# Reshaping a minibinder against an Achromobacter YggL family protein

The target was a YggL family protein from Achromobacter, or possibly one domain of it.

Target sequence: MPKPKMRTPSFNVPAGKRLDRLTRRQRKKLHVGEFQQFVFEVRALLKEDSSDETLLDSLIDMIESRKLYFGGMVGQSKIDGLVSSAIGSPSDEDRQAVLDWLHKRPEVTEAKAGAFVDAWYGWD

The site spanned the target's edge strand from Tyr69 to Val74, a neighbouring helix bearing Leu56, Ile60, Ile63 and Glu64, and a sheet face carrying Val39, Glu41, Asp80 and Leu82. A 63-residue minibinder met it with two strands and its second helix.

Starting binder: GITIVFRDGGGRVPVPSSESNPYLEEVKRELEAAAAEDEEGERALNFFRLVLRRLRRRLRQQQ

Here is the predicted structure of the unmutated complex.
């Protein structure tokens, strides 16, 4: 795994279990190890008079071209959502590609992406 | 208005003021069936739930 440790969430692995002692079935059931899923936040500000429909269609095309998922809110001059991967977890390259794509849009005035967070245990 | 977009490529959902939405219930049902089949389905259902939970928190904070 080439990614830095900043993808490691706080350890909320169920009590009494250690990763090195778990079977593959246990890791799959607990969503840890090779079954861990990561997401990152994406936020962008849009020009007030921009058309959201064309931007949204293009965003979905870009997200799906990289085998990513996007879910969130588009409207009120902003984009505010989450990105995950259909296959495994998103990479640093995926996150940068999403940011680069947004920055190229003329209707986007600001875009930011968040750190990778564990989709199962990194919330709350 | 505000539009929620989900990973299935065709999922654009105008968010009503209530939680009840027939399209969202259909998507949830399909994802529950997928989750019963394999890990990819479980990932998709979890992502859907996470998006909805986060959205609800954001809407409450906007007053």

Nothing was measured: all structures and effects on binding were predicted by a model. Below, substituted residues belong to the binder and their contact partners to the target.

## Round 1

The starting design received I2L/R7L/P14I. Ile2 had touched Met73, Arg7 on the first strand had lain against Tyr69, and Pro14 on the second had no steady partner.

Predicted affinity increased greatly, making this the current lead. Leu2 added Gly75 and Gln76, Leu7 packed against Ile60, Ile63 and Phe70 with a backbone hydrogen bond to Phe70, and Ile14 reached Ile60. Binder Arg12 also gained a salt bridge to Glu64. Together, the substitutions probably extended the strand pairing and covered the helix's hydrophobic face.

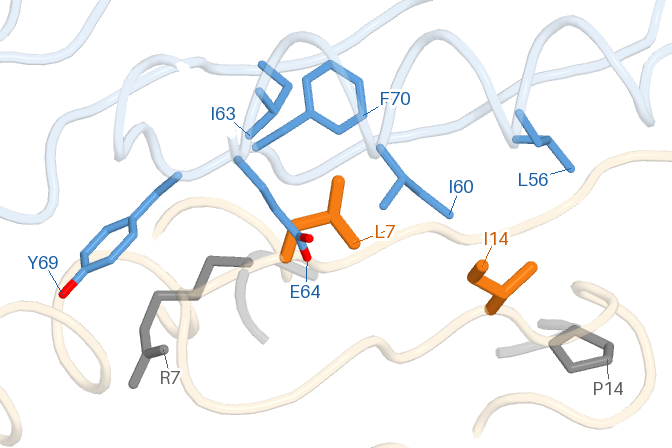
R7L and P14I near target Ile60, Ile63 and Phe70, with old side chains gray, new ones orange and target residues blue. These views use one predicted model apiece and draw its polar contacts as dashes; some don't hold up in repeat predictions, and the text doesn't count them.

## Round 2

V5S/R43H/R54Y/R58W altered strand and helix. Val5 had paired with Gly72 and touched Phe70, binder Arg43 had contacted Gln37 and Gly88, and Arg54 and Arg58 had formed salt bridges to Asp80, with Arg54 also bridging to Glu41.

The variant was expected to be a much weaker binder. Ser5 only grazed the target and His43 lost Gly88. Both aromatics hydrogen-bonded to Asp80, but neutral rings cannot form salt bridges. Lost charge pairing and lost strand pairing may both have mattered.

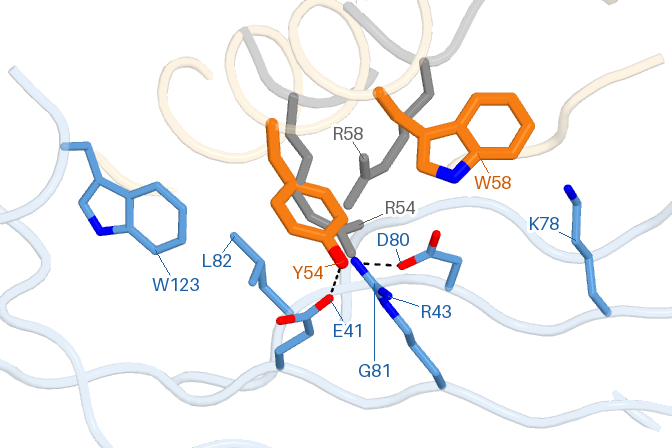
R54Y and R58W beside target Glu41, Lys78 and Asp80.

## Round 3

In L2R/L7V/G9S, Leu2 had covered Met73, Gly75 and Gln76, Leu7 had sat among Ile60, Ile63 and Phe70, and Gly9 had brushed Tyr69.

This design was far less likely to bind, by the model. Arg2 hydrogen-bonded to Gln76 but lost Gly75, and Ser9 added little. Val7 kept its backbone bond without packing against Phe70, perhaps because valine was too short.

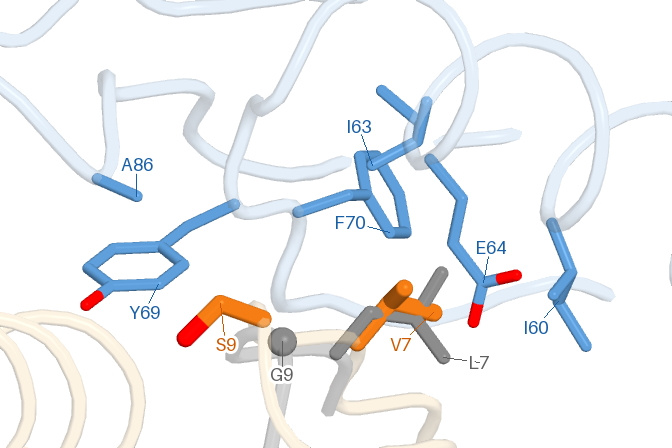
L7V and G9S with target Ile60, Ile63, Tyr69 and Phe70.

## Round 4

F47V/L50E/R54K changed the second helix. Phe47 had nestled among Val39, Tyr69 to Gly71 and Leu82 to Ser84. Leu50 had touched Ala119 and Trp123, and Arg54 had bridged to Glu41 and Asp80.

The set was predicted to be severely damaging, and the binder could not be placed reliably. Shrinking the aromatic and putting a charge beside it plausibly undermined the helix's hydrophobic footing.

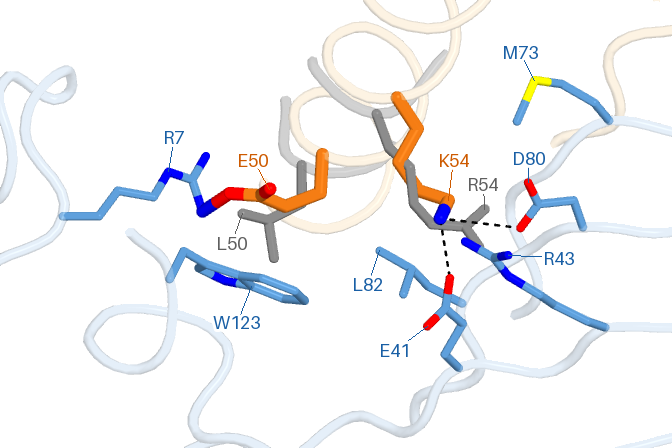
R54K and L50E with target Glu41, Asp80, Leu82 and Trp123.

## Round 5

Next came I4F/N46R. Ile4 had only skimmed Gly72, while Asn46 had touched Trp120 and hydrogen-bonded to the Ala119 backbone.

Predicted affinity increased, and the pair joined the current lead. Phe4 packed against Met73, and Arg46 kept the earlier contacts while also packing against Ala119. Either larger side chain could have helped by burying more surface.

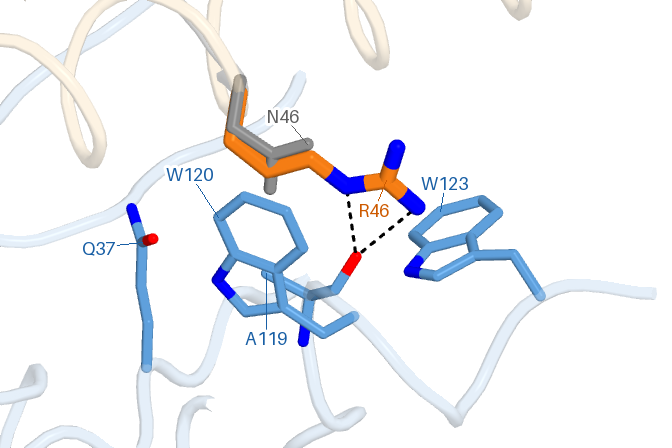
N46R near target Ala119, Trp120 and Trp123.

## Round 6

L2I/L7R restored two starting residues, replacing the leucines that contacted the Met73 region and the Ile60/Ile63/Phe70 patch.

The result was expected to be a far weaker binder. Neither new residue held a steady contact, and binder Thr3 and Val5 lost their backbone bonds to Val74 and Gly72. The leucines may have been pinning the strand's two ends.

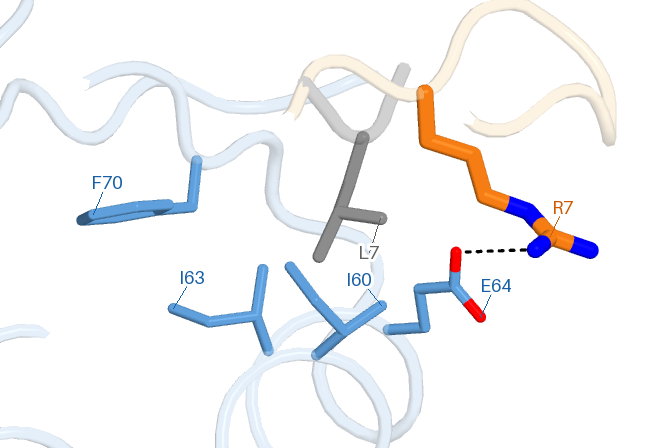
L7R beside target Ile60, Ile63, Glu64 and Phe70.

## Round 7

G1P/F4M/R54K replaced the loosely engaged Gly1, the Phe4 lying on Met73, and the Arg54 spanning Glu41 and Asp80.

Predicted affinity decreased sharply. Pro1 remained peripheral and Met4 lost Met73. Lys54 kept both salt bridges but no longer packed against Glu41, and binder Arg12 lost Ile60 and Glu64. These scattered losses suggested that conserving charge was not enough, without identifying a cause.

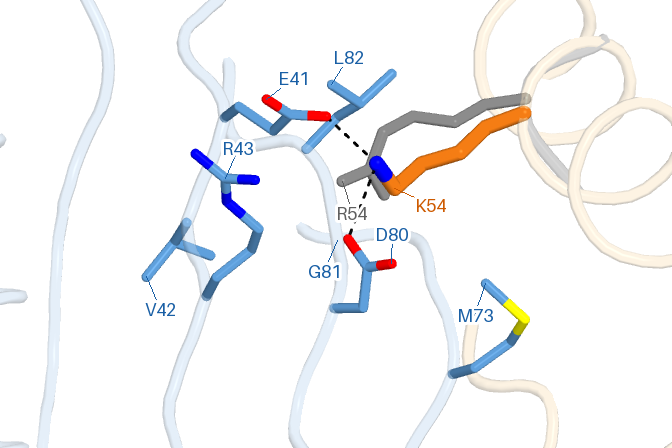
R54K among target Glu41, Asp80, Gly81 and Leu82.

## Round 8

L7Y/Q62W put aromatics in place of Leu7, on the helix-side patch, and Gln62, which had grazed Gln76.

The pair was predicted to be damaging. Tyr7 kept its backbone bond and gained a hydrogen bond to Glu64 but stopped packing against Phe70. Trp62 found no steady partner, and binder Leu2 lost Met73. The new polar contact apparently did not repay the lost packing.

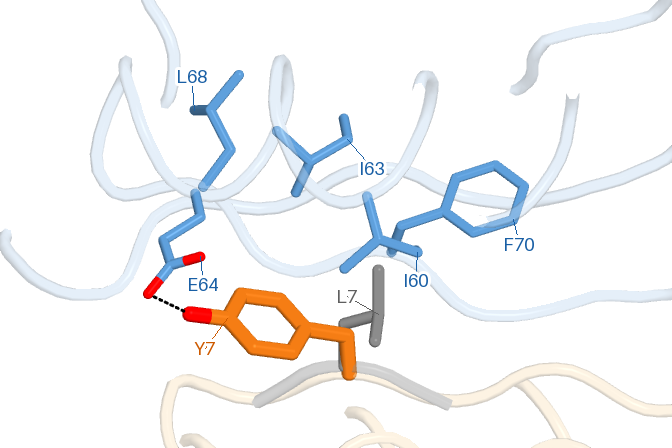
L7Y with target Ile60, Ile63, Glu64 and Phe70.

## Round 9

D8E/Q62N changed each side chain's length by a methylene. Asp8 had rested on Tyr69, and Gln62 had been marginal.

By the model, this variant was much less likely to bind. Glu8 lost Tyr69 and Asn62 only brushed Lys78. Binder Leu2 lost Gly75 and Gln76, and Thr3 its bond to Val74. The local contacts did not explain why the strand's far end loosened.

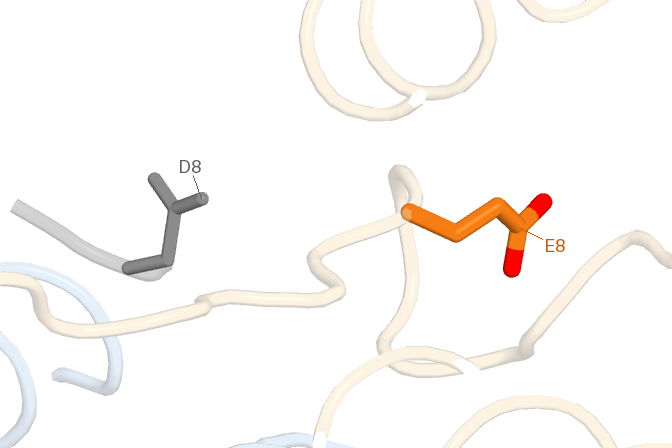
D8E, with the old binder laid onto the new pose and no target residue close enough to draw.

## Round 10

F4S/L7F/E39I/R46N replaced Phe4 on Met73, Leu7 on the hydrophobic patch, Glu39 against Lys28 and Phe35, and Arg46 against Ala119 and Trp120.

A large decrease in predicted affinity followed. Phe7 kept leucine's partners and Ile39 added His31, but Ser4 scarcely reached Met73 and Asn46 stopped packing against Ala119. Binder Arg43 also lost hydrogen bonds to Gln37 and Gly88. Giving up the round 5 contacts probably contributed.

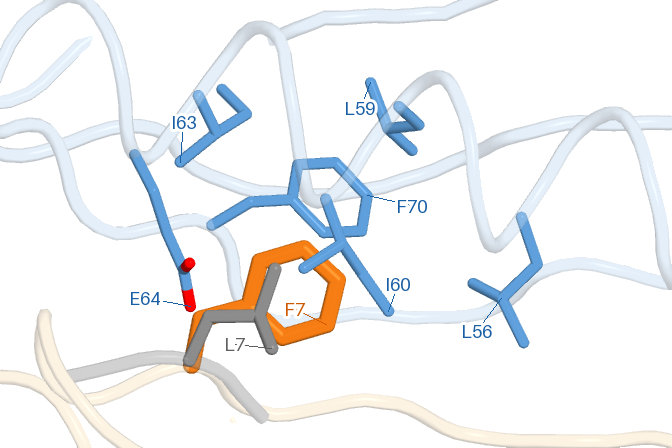
L7F among target Leu56, Ile60, Ile63 and Phe70.

## Round 11

F4Y/V5H changed adjacent strand residues. Phe4 had touched Met73, and Val5 had touched Phe70 while pairing with Gly72.

The design was expected to be a much weaker binder. Tyr4 kept Met73, and His5 stayed paired but traded Phe70 for Leu56 and Val74. Binder Arg12 lost Ile60 and Glu64. As with serine earlier, a polar side chain at position 5 may have suited these nonpolar surroundings poorly.

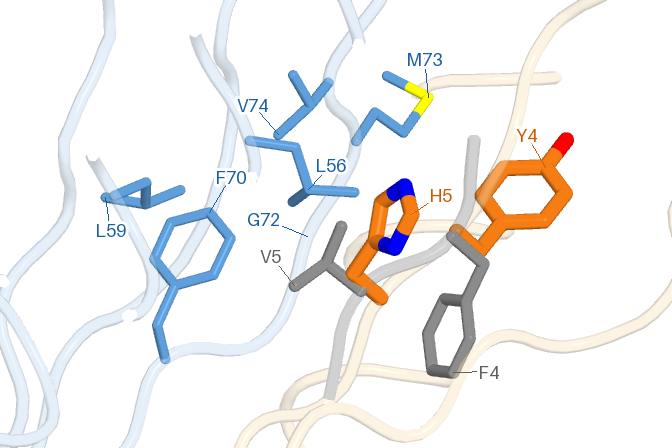
V5H and F4Y near target Leu56, Phe70, Met73 and Val74.

## Round 12

G1Y/L2V/V5H/R43I replaced the peripheral Gly1, Leu2 near Met73, Val5 opposite Gly72, and binder Arg43 against Gln37 and Gly88.

The combination was predicted to be highly damaging. The strand slipped by two residues: Tyr1 paired with Val74, binder Thr3 with Gly72 and His5 with Phe70, while Leu7 lost Ile60. Ile43 exchanged Gly88 for Tyr69. The shifted register probably cost the strand its favourable packing.

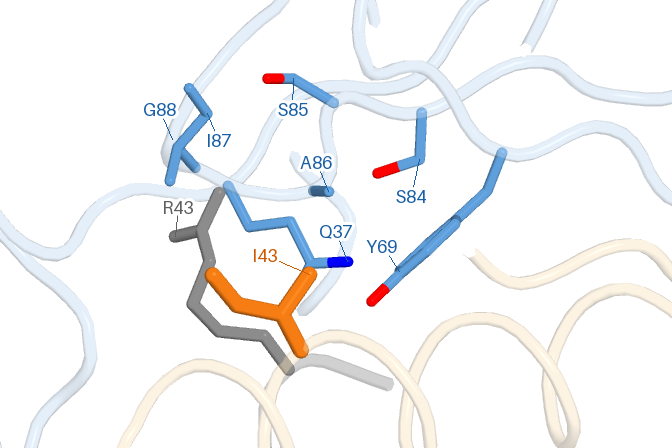
R43I with target Gln37, Tyr69 and Gly88.

## Round 13

In T3P/L7R/G41A/R58L, Thr3 had paired with Val74, Leu7 with Phe70, and Arg58 had bridged to Asp80. Gly41 had no steady partner.

Predicted affinity decreased steeply. Pro3, Arg7 and Ala41 held no steady contacts, Leu58 merely packed against Asp80, and binder Phe4 took over pairing with Gly72. Proline lacks a backbone NH, so it may have compounded the disruption seen earlier with Arg7.

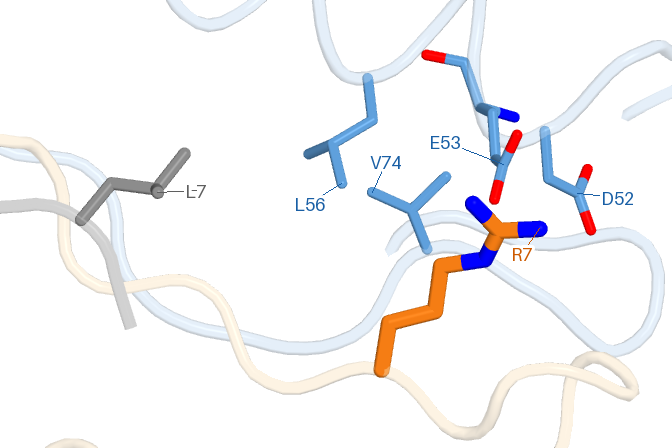
L7R with target Asp52, Glu53, Leu56 and Val74, the old binder laid onto the new pose.

## Round 14

L7R/I14P/R46N restored starting residues where Leu7 and Ile14 had shared Ile60 and Arg46 had packed against Ala119.

The model made this design far less likely to bind. Arg7 grazed Asp52, Glu53 and Val74, away from leucine's patch. Pro14 had no steady partner, Asn46 packed only against Trp120, and binder Thr3 lost its pairing. Arginine at position 7 again seemed unable to hold the strand in place.

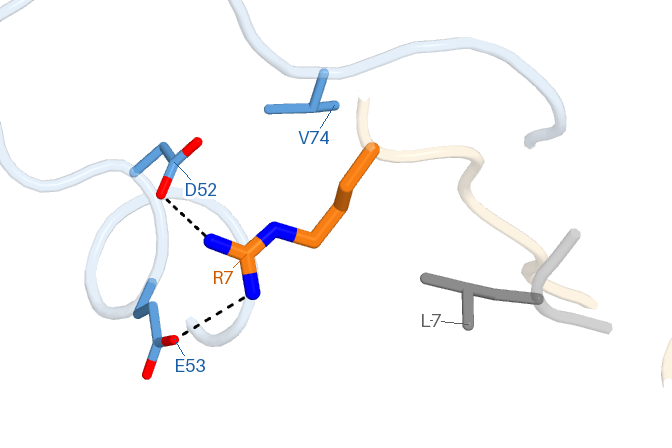
L7R near target Asp52, Glu53 and Val74.

## Round 15

L2Y/L7V/E39Q replaced Leu2 on Met73, Gly75 and Gln76, Leu7 on the hydrophobic patch, and Glu39 by Lys28 and Phe35.

The variant was expected to be a weaker binder. Tyr2 and Gln39 kept their predecessors' partners. Val7 touched Glu64 but again missed packing against Phe70, a possible reason, although removing a negative charge near Lys28 could also have mattered.

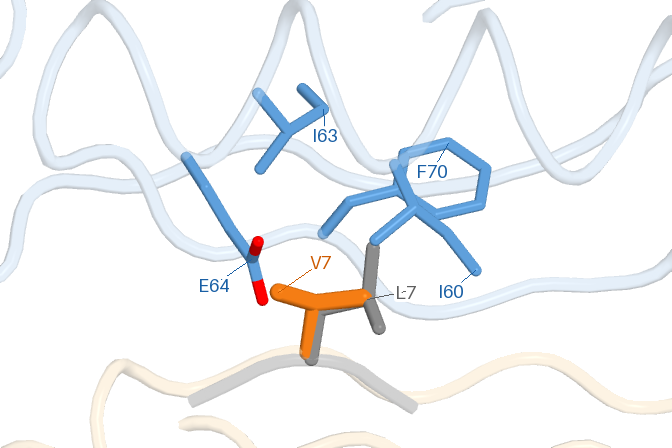
L7V beside target Ile60, Ile63, Glu64 and Phe70.

## Round 16

T3L/D8L/V51S/L55T touched strand, loop and helix. Thr3 had paired with Val74, Asp8 had rested on Tyr69, Val51 on Gly71 and Leu82, and Leu55 on Met73.

The set was predicted to be advantageous and became the current lead. Leu3 stayed paired, Leu8 only brushed Tyr69, Ser51 kept valine's partners and Thr55 added Gly72. Binder Val5 gained Leu56 and Val74, and Phe6 gained Gly71. Smaller helix side chains may have let the binder settle closer, though no substitution was tested alone.

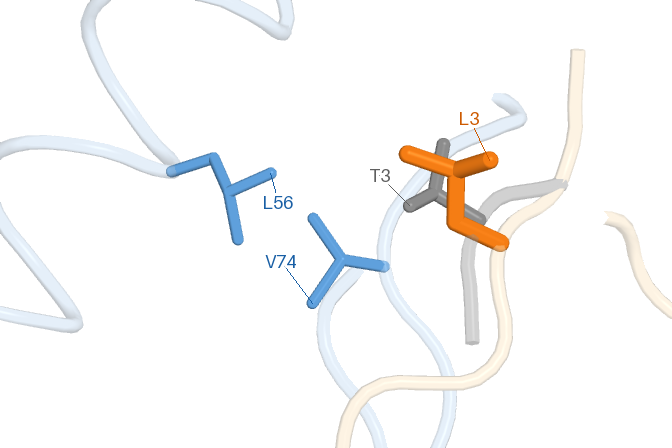
T3L near target Leu56 and Val74.

## The resulting design

The best design combined rounds 1, 5 and 16. It had a confidently modelled interface and was expected to be a far stronger binder than the start.

Final binder: GLLFVFLLGGGRVIVPSSESNPYLEEVKRELEAAAAEDEEGERALRFFRLSLRRTRRRLRQQQ

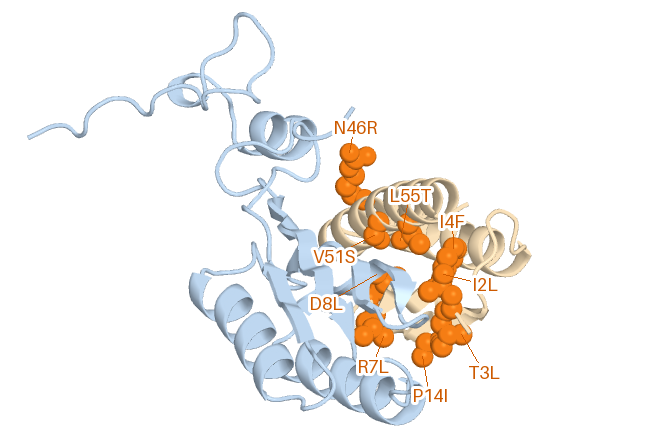
The final complex, with the target pale blue, the binder pale orange and side chains differing from the start as orange spheres.

## What the predictions favored

The predictions favored a binder strand whose positions 3, 5 and 7 paired with target Val74, Gly72 and Phe70. Nonpolar side chains secured it: Leu2 and Phe4 on target Met73, Val5 and Leu7 on Phe70, and Ile14 against the target helix, where binder Arg12 bridged to Glu64.

On the binder's helix, they favored aromatic Phe47 and aliphatic Leu50 over the sheet, Arg54 and Arg58 facing target Glu41 and Asp80, and Arg43 and Arg46 reaching backbone atoms of target Gly88 and Ala119. Positions 51 and 55 accepted small polar residues.

They disfavored designs with polar residues at binder position 5, proline at 3, anything tried in place of Leu7 (notably arginine), or replacements in the Phe47/Leu50/Arg54 cluster. Because substitutions always came in groups, each preference remained an inference.